# Designing a nanobody against UPF0125 protein JI745_26035

The target is UPF0125 protein JI745_26035 from Burkholderiales.

Target sequence: MANAEPLAIELAYSPKPGKVERWALRLPAGSRVEDAILQSGVLTVHPELVLETLSVGVWGALRALDHPLRDRDRVEVYRPLKVDPKEARRLRYRSHRAKQAR

Starting nanobody sequence: QVQLVETGGGLVQAGGSLRLSCAASGNISNILLMGWFRQAPGKQRELVAAIISNGIINYADSVKGRFTISRDNTKGSVYLQMNSLKPEDTAVYYCAAIKRRSEYHMEMYWGRGTQVTVSS

Predicted starting complex, target first:
């Protein structure tokens, strides 16, 4: 594995309003959103995230799990979709527009 | 759609060694992580060791230096070499796999577990 320069990534997850959990990660060049999620261990602390559709942003823009990361990217994991699609869109919209995940 | 079968558990004296094996079968494409979790009675299931598809290996602090995870890339099998076992390592050990199901879904699969008992 040729890792000429590792990526410095921040991952954030808000399990409930007003609470933000953060991880500082170093990942190999070429890593993707999914790699940050897996390496952070957020899925072991919050196993319910695996049972649901993930909503993930990079600097506030919604991204697929295979989206490539750049150095100093901020990955934001949002609470999973458990309601009808309209309600879920409203929740993601508020998260993206109101402020960065803390 | 993925089946995981653990073998290699058993009873061992403190200071001893065991090697756990996990065979994966079914649709094993797109596995992002394979690893081992353990659960002692009355305790939360906790990560022991995992290999991520990008080659990164994570260990729980309590097992670093004593346990080694490895994989057979051609079979989708994962192994856990457990050395210098302690009574506090006593637990049911579960093989786990995380698979990407779509651009936005991950799915976790668990084996049924194998008992490891470390006597003093």
């Amino acid at each position: 594995m040729a890792n000429a320069e590792p990526l410095a990534i921040e991952l954030a997850y808000s399990p409930k309003p007003g609470k933000v959990e953060r991880w500082a990660l170093r990942l190999p060049a070429g890593s993707r959103v999914e790699d940050a999620i897996l390496q952070s261990g957020v899925l072991t602390v919050h196993p319910e995230l695996v049972l649901e559709t993930l909503s993930v942003g990079v600097w506030g823009a919604l991204r697929a799990l295979d989206h490539p990361l750049r150095d100093r990217d901020r990955v934001e994991v949002y609470r999973p979709l458990k309601v009808d699609p309209k309600e879920a869109r409203r929740l993601r919209y508020r998260s993206h527009r109101a402020k960065q995940a803390r | 759609q993925v089946q995981l079968v653990e073998t290699g558990g058993g009873l061992v004296q403190a200071g001893g060694s065991l090697r756990l094996s996990c065979a994966a079968s079914g649709n094993i494409s797109n596995i992002l992580l394979m690893g081992w979790f353990r659960q002692a009675p009355g305790k939360q299931r906790e990560l022991v060791a995992a290999i991520i598809s990008n080659g990164i290996i994570n260990y729980a602090d309590s097992v670093k230096g004593r346990f080694t995870i490895s994989r057979d890339n051609t079979k989708g099998s994962v192994y856990l070499q457990m050395n210098s076992l302690k009574p506090e390592d006593t637990a049911v050990y579960y093989c786990a796999a995380i698979k990407r199901r779509s651009e936005y879904h991950m799915e976790m699969y668990w084996g049924r577990g194998t008992q490891v008992t470390v006597s003093s």

The structures and binding effects described here may be plausible, but all are computed rather than measured.

## E103V

Problem: In the binder's CDR3, E103 rests against target A64 and shares a backbone hydrogen bond with target L65. How is E103V expected to bind relative to the parent sequence?

Solution: Likely comparably, so the parent sequence stays. Valine keeps both contacts, probably because neither needs the acidic group.

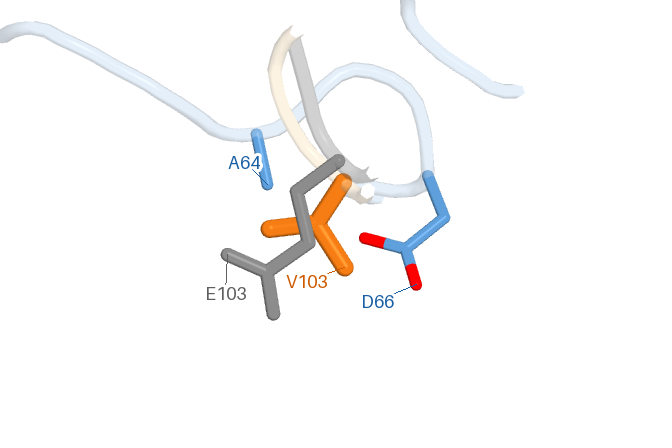
E103V beside target A64 and D66, with the old side chain gray, the new one orange and target residues blue. Only one of the repeated predictions is pictured each time, with dashes for its possible hydrogen bonds; the text goes by what most predictions agree on, which may be fewer bonds.

## I52M/N54D/I98D/S102N

Problem: In CDR2, binder I52 touches target L38 and Q39, and binder N54 meets target D35. In CDR3, I98 contacts target L38 and S102 grazes target L65. Is I52M/N54D/I98D/S102N predicted to tighten binding?

Solution: No, predicted binding is far weaker, and the variant is dropped. No reliable binding orientation emerges. Aspartates facing an acid and a leucine may be unfavorable, but no single mutation can be blamed.

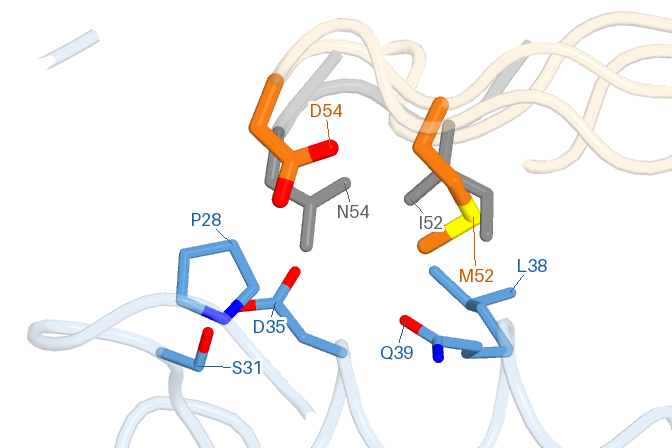
I52M and N54D overlaid on the parent pose, with target P28, S31, D35, L38 and Q39.

## L32D

Problem: Binder L32, in CDR1, lies against target E34 and L38. True or false: L32D would cost some predicted binding.

Solution: True; much is lost in the model, and leucine stays. The variant cannot be placed reliably, perhaps because aspartate repels target E34.

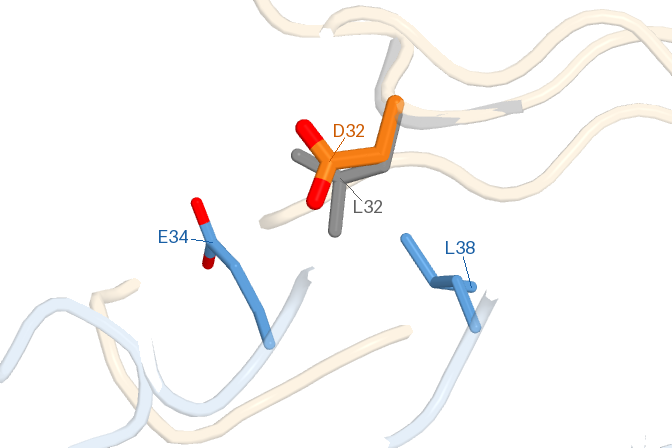
L32D overlaid on the parent pose, with target E34 and L38.

## L32R

Problem: L32R replaces the same leucine beside target E34 and L38. What is the expected effect on binding?

Solution: Likely improved, and L32R enters the parent sequence. Arginine lies along target E34 and forms a salt bridge with it. Given the aspartate result, charge pairing is a plausible reason.

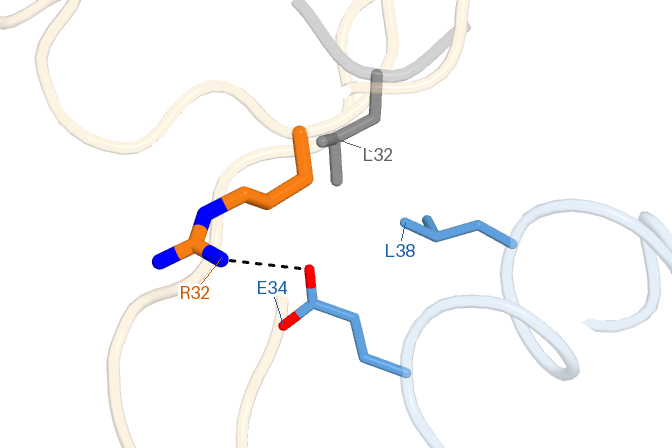
L32R with target E34 and L38.

## H105E

Problem: Binder H105, in CDR3, touches target T53 and hydrogen-bonds to its side chain and backbone. Does H105E bind more tightly in the model?

Solution: No, predicted binding is about the same, and histidine stays. Glutamate keeps the contact and the side-chain bond, suggesting that the backbone bond is dispensable.

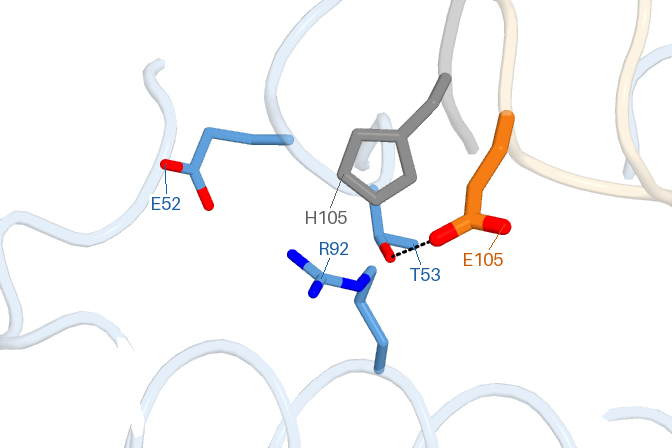
H105E with target E52, T53 and R92.

## H105L

Problem: True or false: H105L, replacing that histidine at target T53 with a nonpolar residue, would weaken predicted binding.

Solution: False; modelled binding is retained, and the parent sequence stands. Leucine only brushes target E52, T53 and L65, so histidine's hydrogen bonds seem to add little.

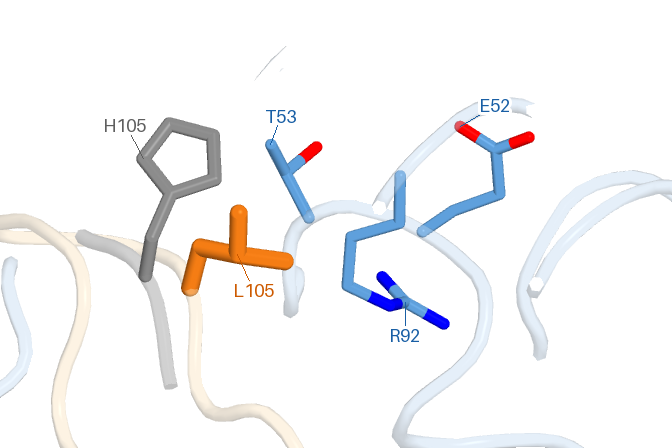
H105L with target E52, T53 and R92, the parent overlaid on the variant's pose.

## N30S/N58H/R100K/M106L

Problem: Binder N30 (CDR1) has no steady partner, and N58 (CDR2) grazes target Q39. In CDR3, R100 forms salt bridges with target E34 and D66 and touches L65, while binder M106 contacts target E34, L38, L43 and L65. How should N30S/N58H/R100K/M106L fare?

Solution: Binding is predicted to be impaired, so the variant is dropped. Binder H58 gains a hydrogen bond to target Q39's backbone, but K100 loses target D66 and L106 keeps only target L65. Either loss could contribute.

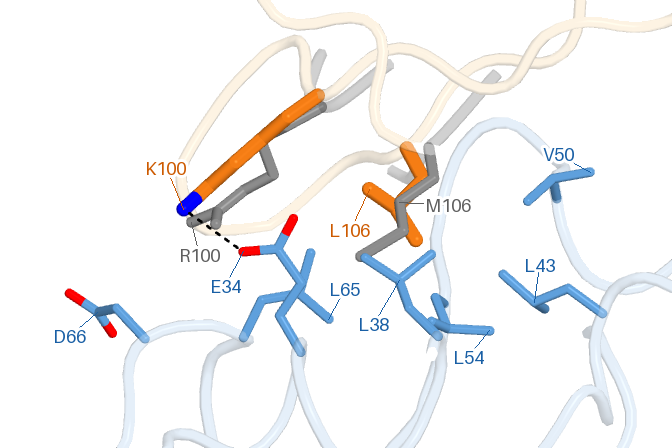
M106L and R100K with target E34, L38, L43, V50, L54, L65 and D66.

## M108R

Problem: Binder M108, in CDR3, sits against target T44 and V50. Is M108R expected to bind more tightly than the parent sequence?

Solution: Yes, far more tightly in the model, and it is carried forward. The binder shifts, and arginine hydrogen-bonds to the backbone of target L43, H46, P47 and L49 while touching P47 and L51. Backbone carbonyls around this helix end probably suit arginine's several hydrogen-bond donors.

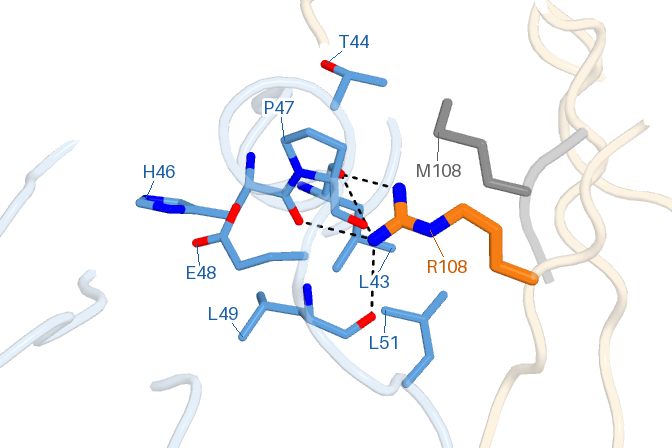
M108R with target L43, T44, H46, P47, E48, L49 and L51.

## R101I

Problem: Binder R101, in CDR3, only skims target E52. True or false: R101I would reduce predicted binding.

Solution: True; the computed loss is large, and arginine stays. Isoleucine finds no steady partner, and packing changes elsewhere, with binder F37 leaving target P47. The local contacts do not explain so large an effect.

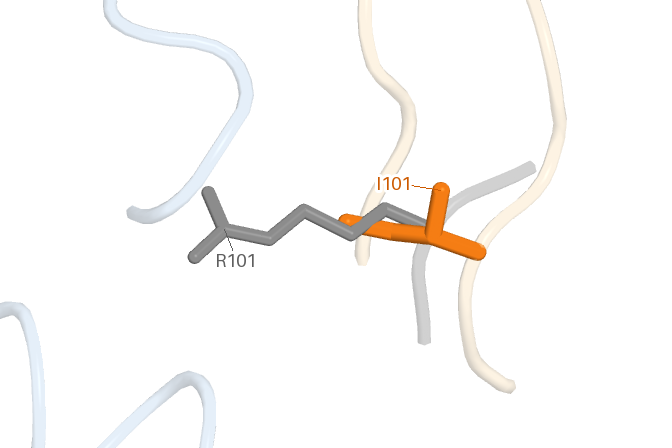
R101I, with the parent overlaid on the variant's pose and no target residue near enough to draw.

## R32P/L33I/R101Y/Y104W

Problem: Binder R32 pairs with target E34 and, like neighboring L33, touches target L38. In CDR3, R101 skims target E52, and Y104 rests on target R63 and A64. What is expected of R32P/L33I/R101Y/Y104W?

Solution: Predicted binding is greatly impaired, and the variant is discarded. It has no dependable placement. Proline cannot form the salt bridge and may distort CDR1, though the mutations' effects cannot be separated.

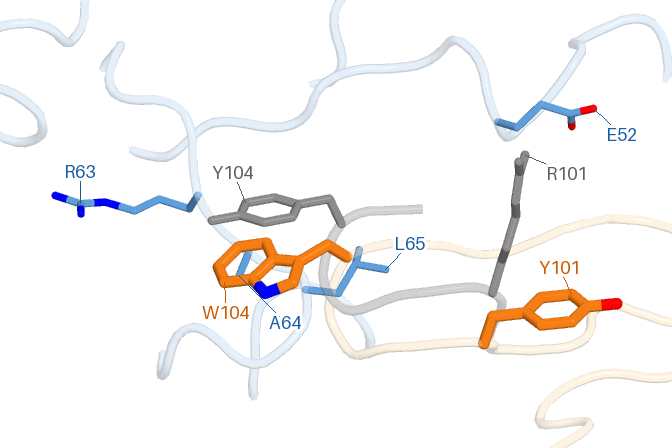
Y104W and R101Y overlaid on the parent pose, with target E52, R63, A64 and L65.

## R100K

Problem: Binder R100 bridges target E34 and D66 and touches L65. Does R100K alone tighten modelled binding?

Solution: No, modelled binding is far weaker, so arginine stays. Lysine keeps target E34 and L65 but loses D66, and the binder shifts. Arginine's broader charged group probably spans the two acids better.

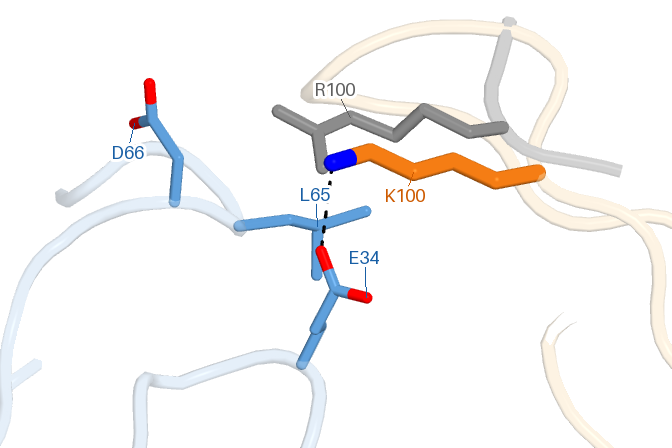
R100K with target E34, L65 and D66.

## E107V

Problem: Binder E107, in CDR3, sits near the like-charged target E52. True or false: E107V would cost predicted binding.

Solution: True; computed binding falls sharply, and the mutation is dropped. Valine hardly reaches target L51 and E52, while binder framework residues F37 and L47 lose target P47 and T44, respectively. Removing repulsion is apparently not enough.

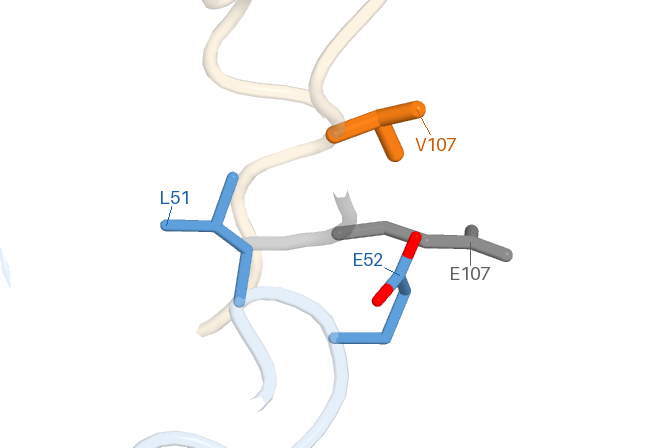
E107V with target L51 and E52.

## R32Y

Problem: Binder R32 forms a salt bridge with target E34 and touches L38. How is R32Y expected to compare with the parent sequence?

Solution: Likely much worse, so arginine remains. No trustworthy complex emerges. Uncharged leucine did allow one earlier, so tyrosine's bulky ring may matter along with the lost charge.

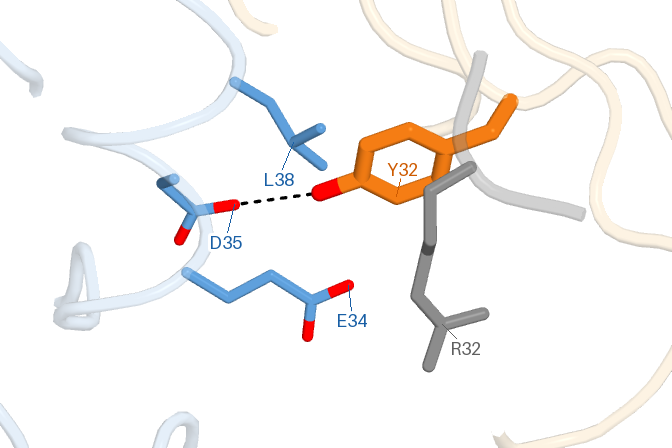
R32Y with target E34, D35 and L38.

## E107R

Problem: E107R reverses the binder's negative charge near target E52. Is binding predicted to be tighter?

Solution: Yes, tighter in the model, and E107R joins the parent sequence. Arginine lies against target E52 and forms a salt bridge, plausibly supplying an attraction that valine cannot.

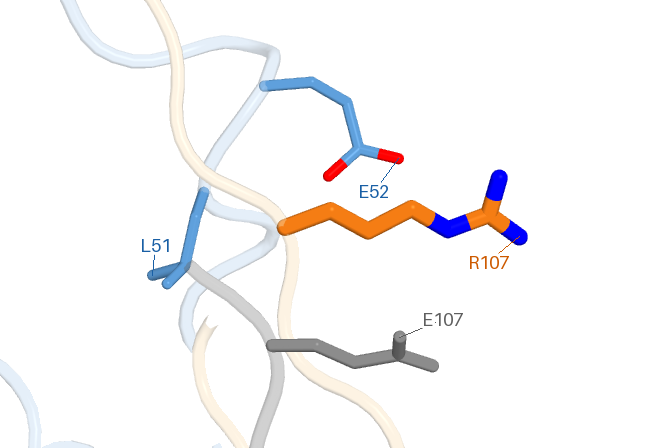
E107R with target L51 and E52.

## R100K/R101I/E103S/M106F

Problem: Binder R100 contacts target E34, L65 and D66, while R101 now lacks a steady partner. Binder E103 meets target A64 and L65, and binder M106 touches target L65 and shares a backbone hydrogen bond with E52. True or false: R100K/R101I/E103S/M106F would weaken predicted binding.

Solution: False; it gains predicted binding and becomes the parent sequence. Binder F106 keeps the backbone bond and nestles among target E34, I37, L38, L43, L51 and L65. Binder K100 loses target D66, I101 grazes target E52, and S103 keeps only its backbone bond to target L65.

Filling this largely hydrophobic patch may outweigh R100K and R101I, each harmful alone in an earlier parent sequence, but no variant isolates M106F.

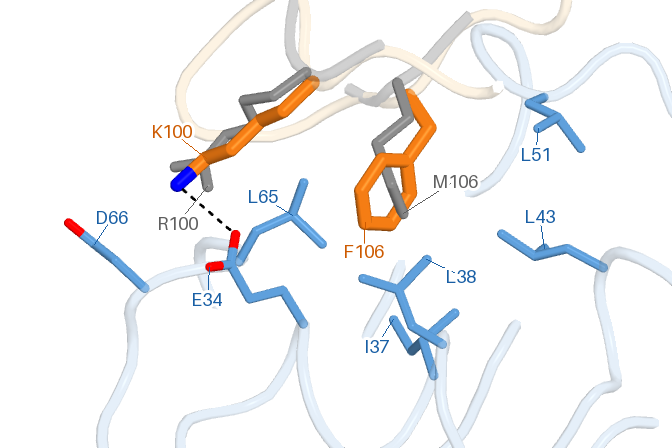
M106F and R100K with target E34, I37, L38, L43, L51, L65 and D66.

## Y104L

Problem: Binder Y104 leans on target R63 and A64. What binding outcome is expected for Y104L?

Solution: Likely comparable, and tyrosine stays. Leucine touches only target A64, suggesting that the contact with target R63 adds little.

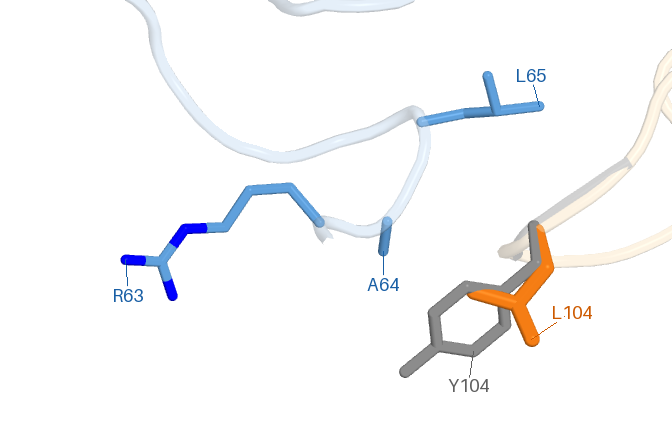
Y104L with target R63, A64 and L65.

## I56D

Problem: Binder I56, in CDR2, contacts target Q39. Does I56D bind more tightly in the model?

Solution: No, about as tightly by prediction, so isoleucine remains. Aspartate scarcely reaches target Q39, which suggests that this contact is peripheral.

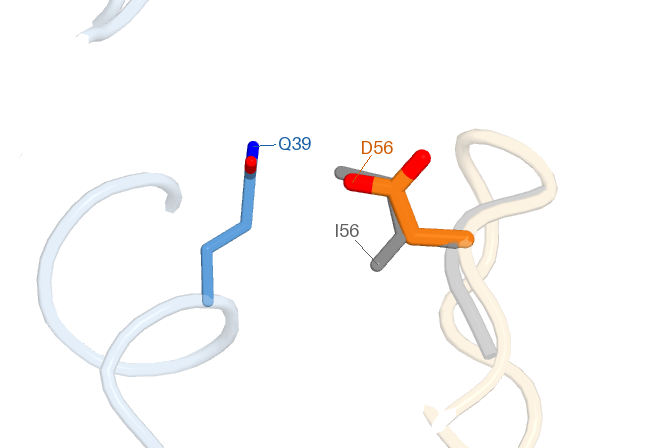
I56D with target Q39.

## I98L

Problem: Binder I98, in CDR3, fits against target L43 and L51. True or false: I98L would sacrifice predicted binding.

Solution: True; the modelled loss is large, and isoleucine stays. Leucine keeps only target L43, while binder F106 loses target E34 and I37 and its backbone bond to E52. Isoleucine's branching may help seat that ring.

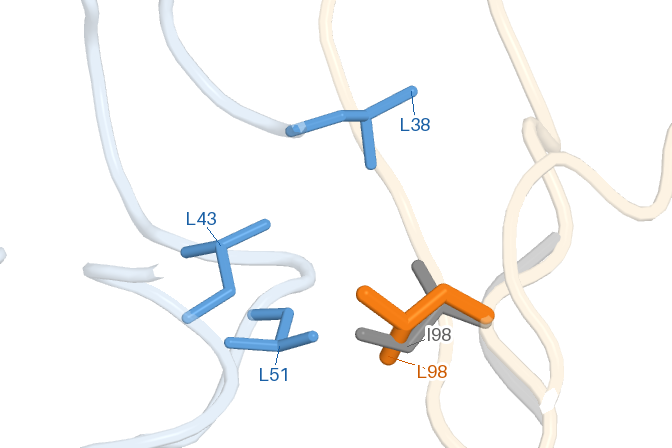
I98L with target L38, L43 and L51.

## R108Y

Problem: Binder R108 hydrogen-bonds to the backbone of target L43, H46, P47 and L49 and touches P47 and L51. How is R108Y expected to affect binding?

Solution: Predicted binding is severely impaired, and arginine is kept. Tyrosine merely rests on target V50, probably because one hydroxyl cannot replace arginine's hydrogen-bond network.

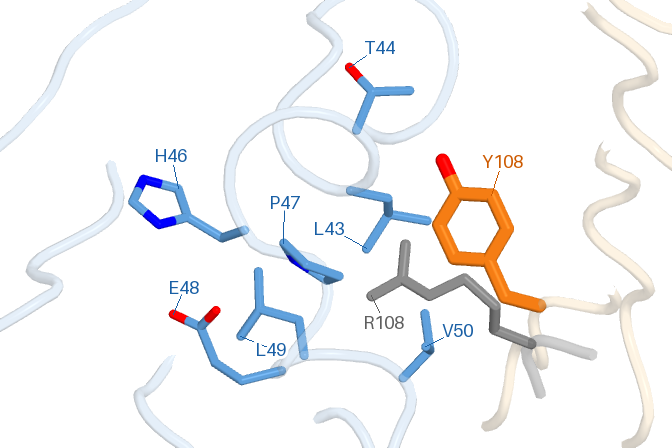
R108Y with target L43, T44, H46, P47, E48, L49 and V50.

## What this target wants from a binder

The best design carries L32R/R100K/R101I/E103S/M106F/E107R/M108R and is predicted to bind far better than the starting nanobody.

Final sequence: QVQLVETGGGLVQAGGSLRLSCAASGNISNIRLMGWFRQAPGKQRELVAAIISNGIINYADSVKGRFTISRDNTKGSVYLQMNSLKPEDTAVYYCAAIKKISSYHFRRYWGRGTQVTVSS

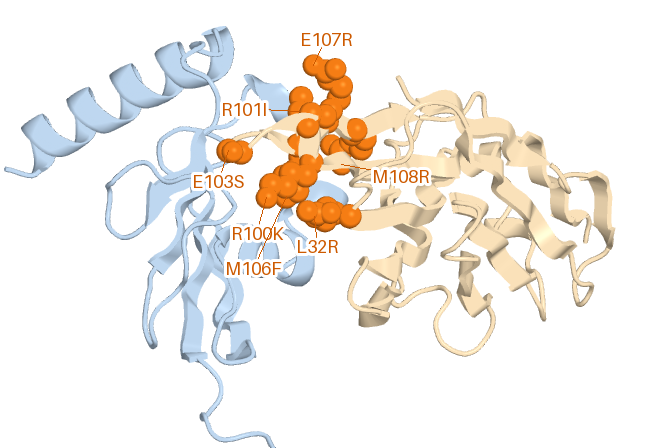
The final complex, with the target pale blue, the binder pale orange and side chains that differ from the start as orange spheres.

The predictions favor arginine at three binder positions: 108, to engage the target backbone between L43 and L49, and 32 and 107, to pair with target E34 and E52. They also favor closely fitted hydrophobic packing around target L43 and L51, from binder I98 and probably F106. Binder position 100 offers a positive charge to target E34, with arginine preferred in the only isolated comparison, although the best design carries lysine.

Binder positions 56, 103, 104 and 105 tolerate the single mutations tried. The predictions argue against aspartate or tyrosine at 32, leucine at 98, valine at 107, tyrosine at 108, and R100K or R101I made alone.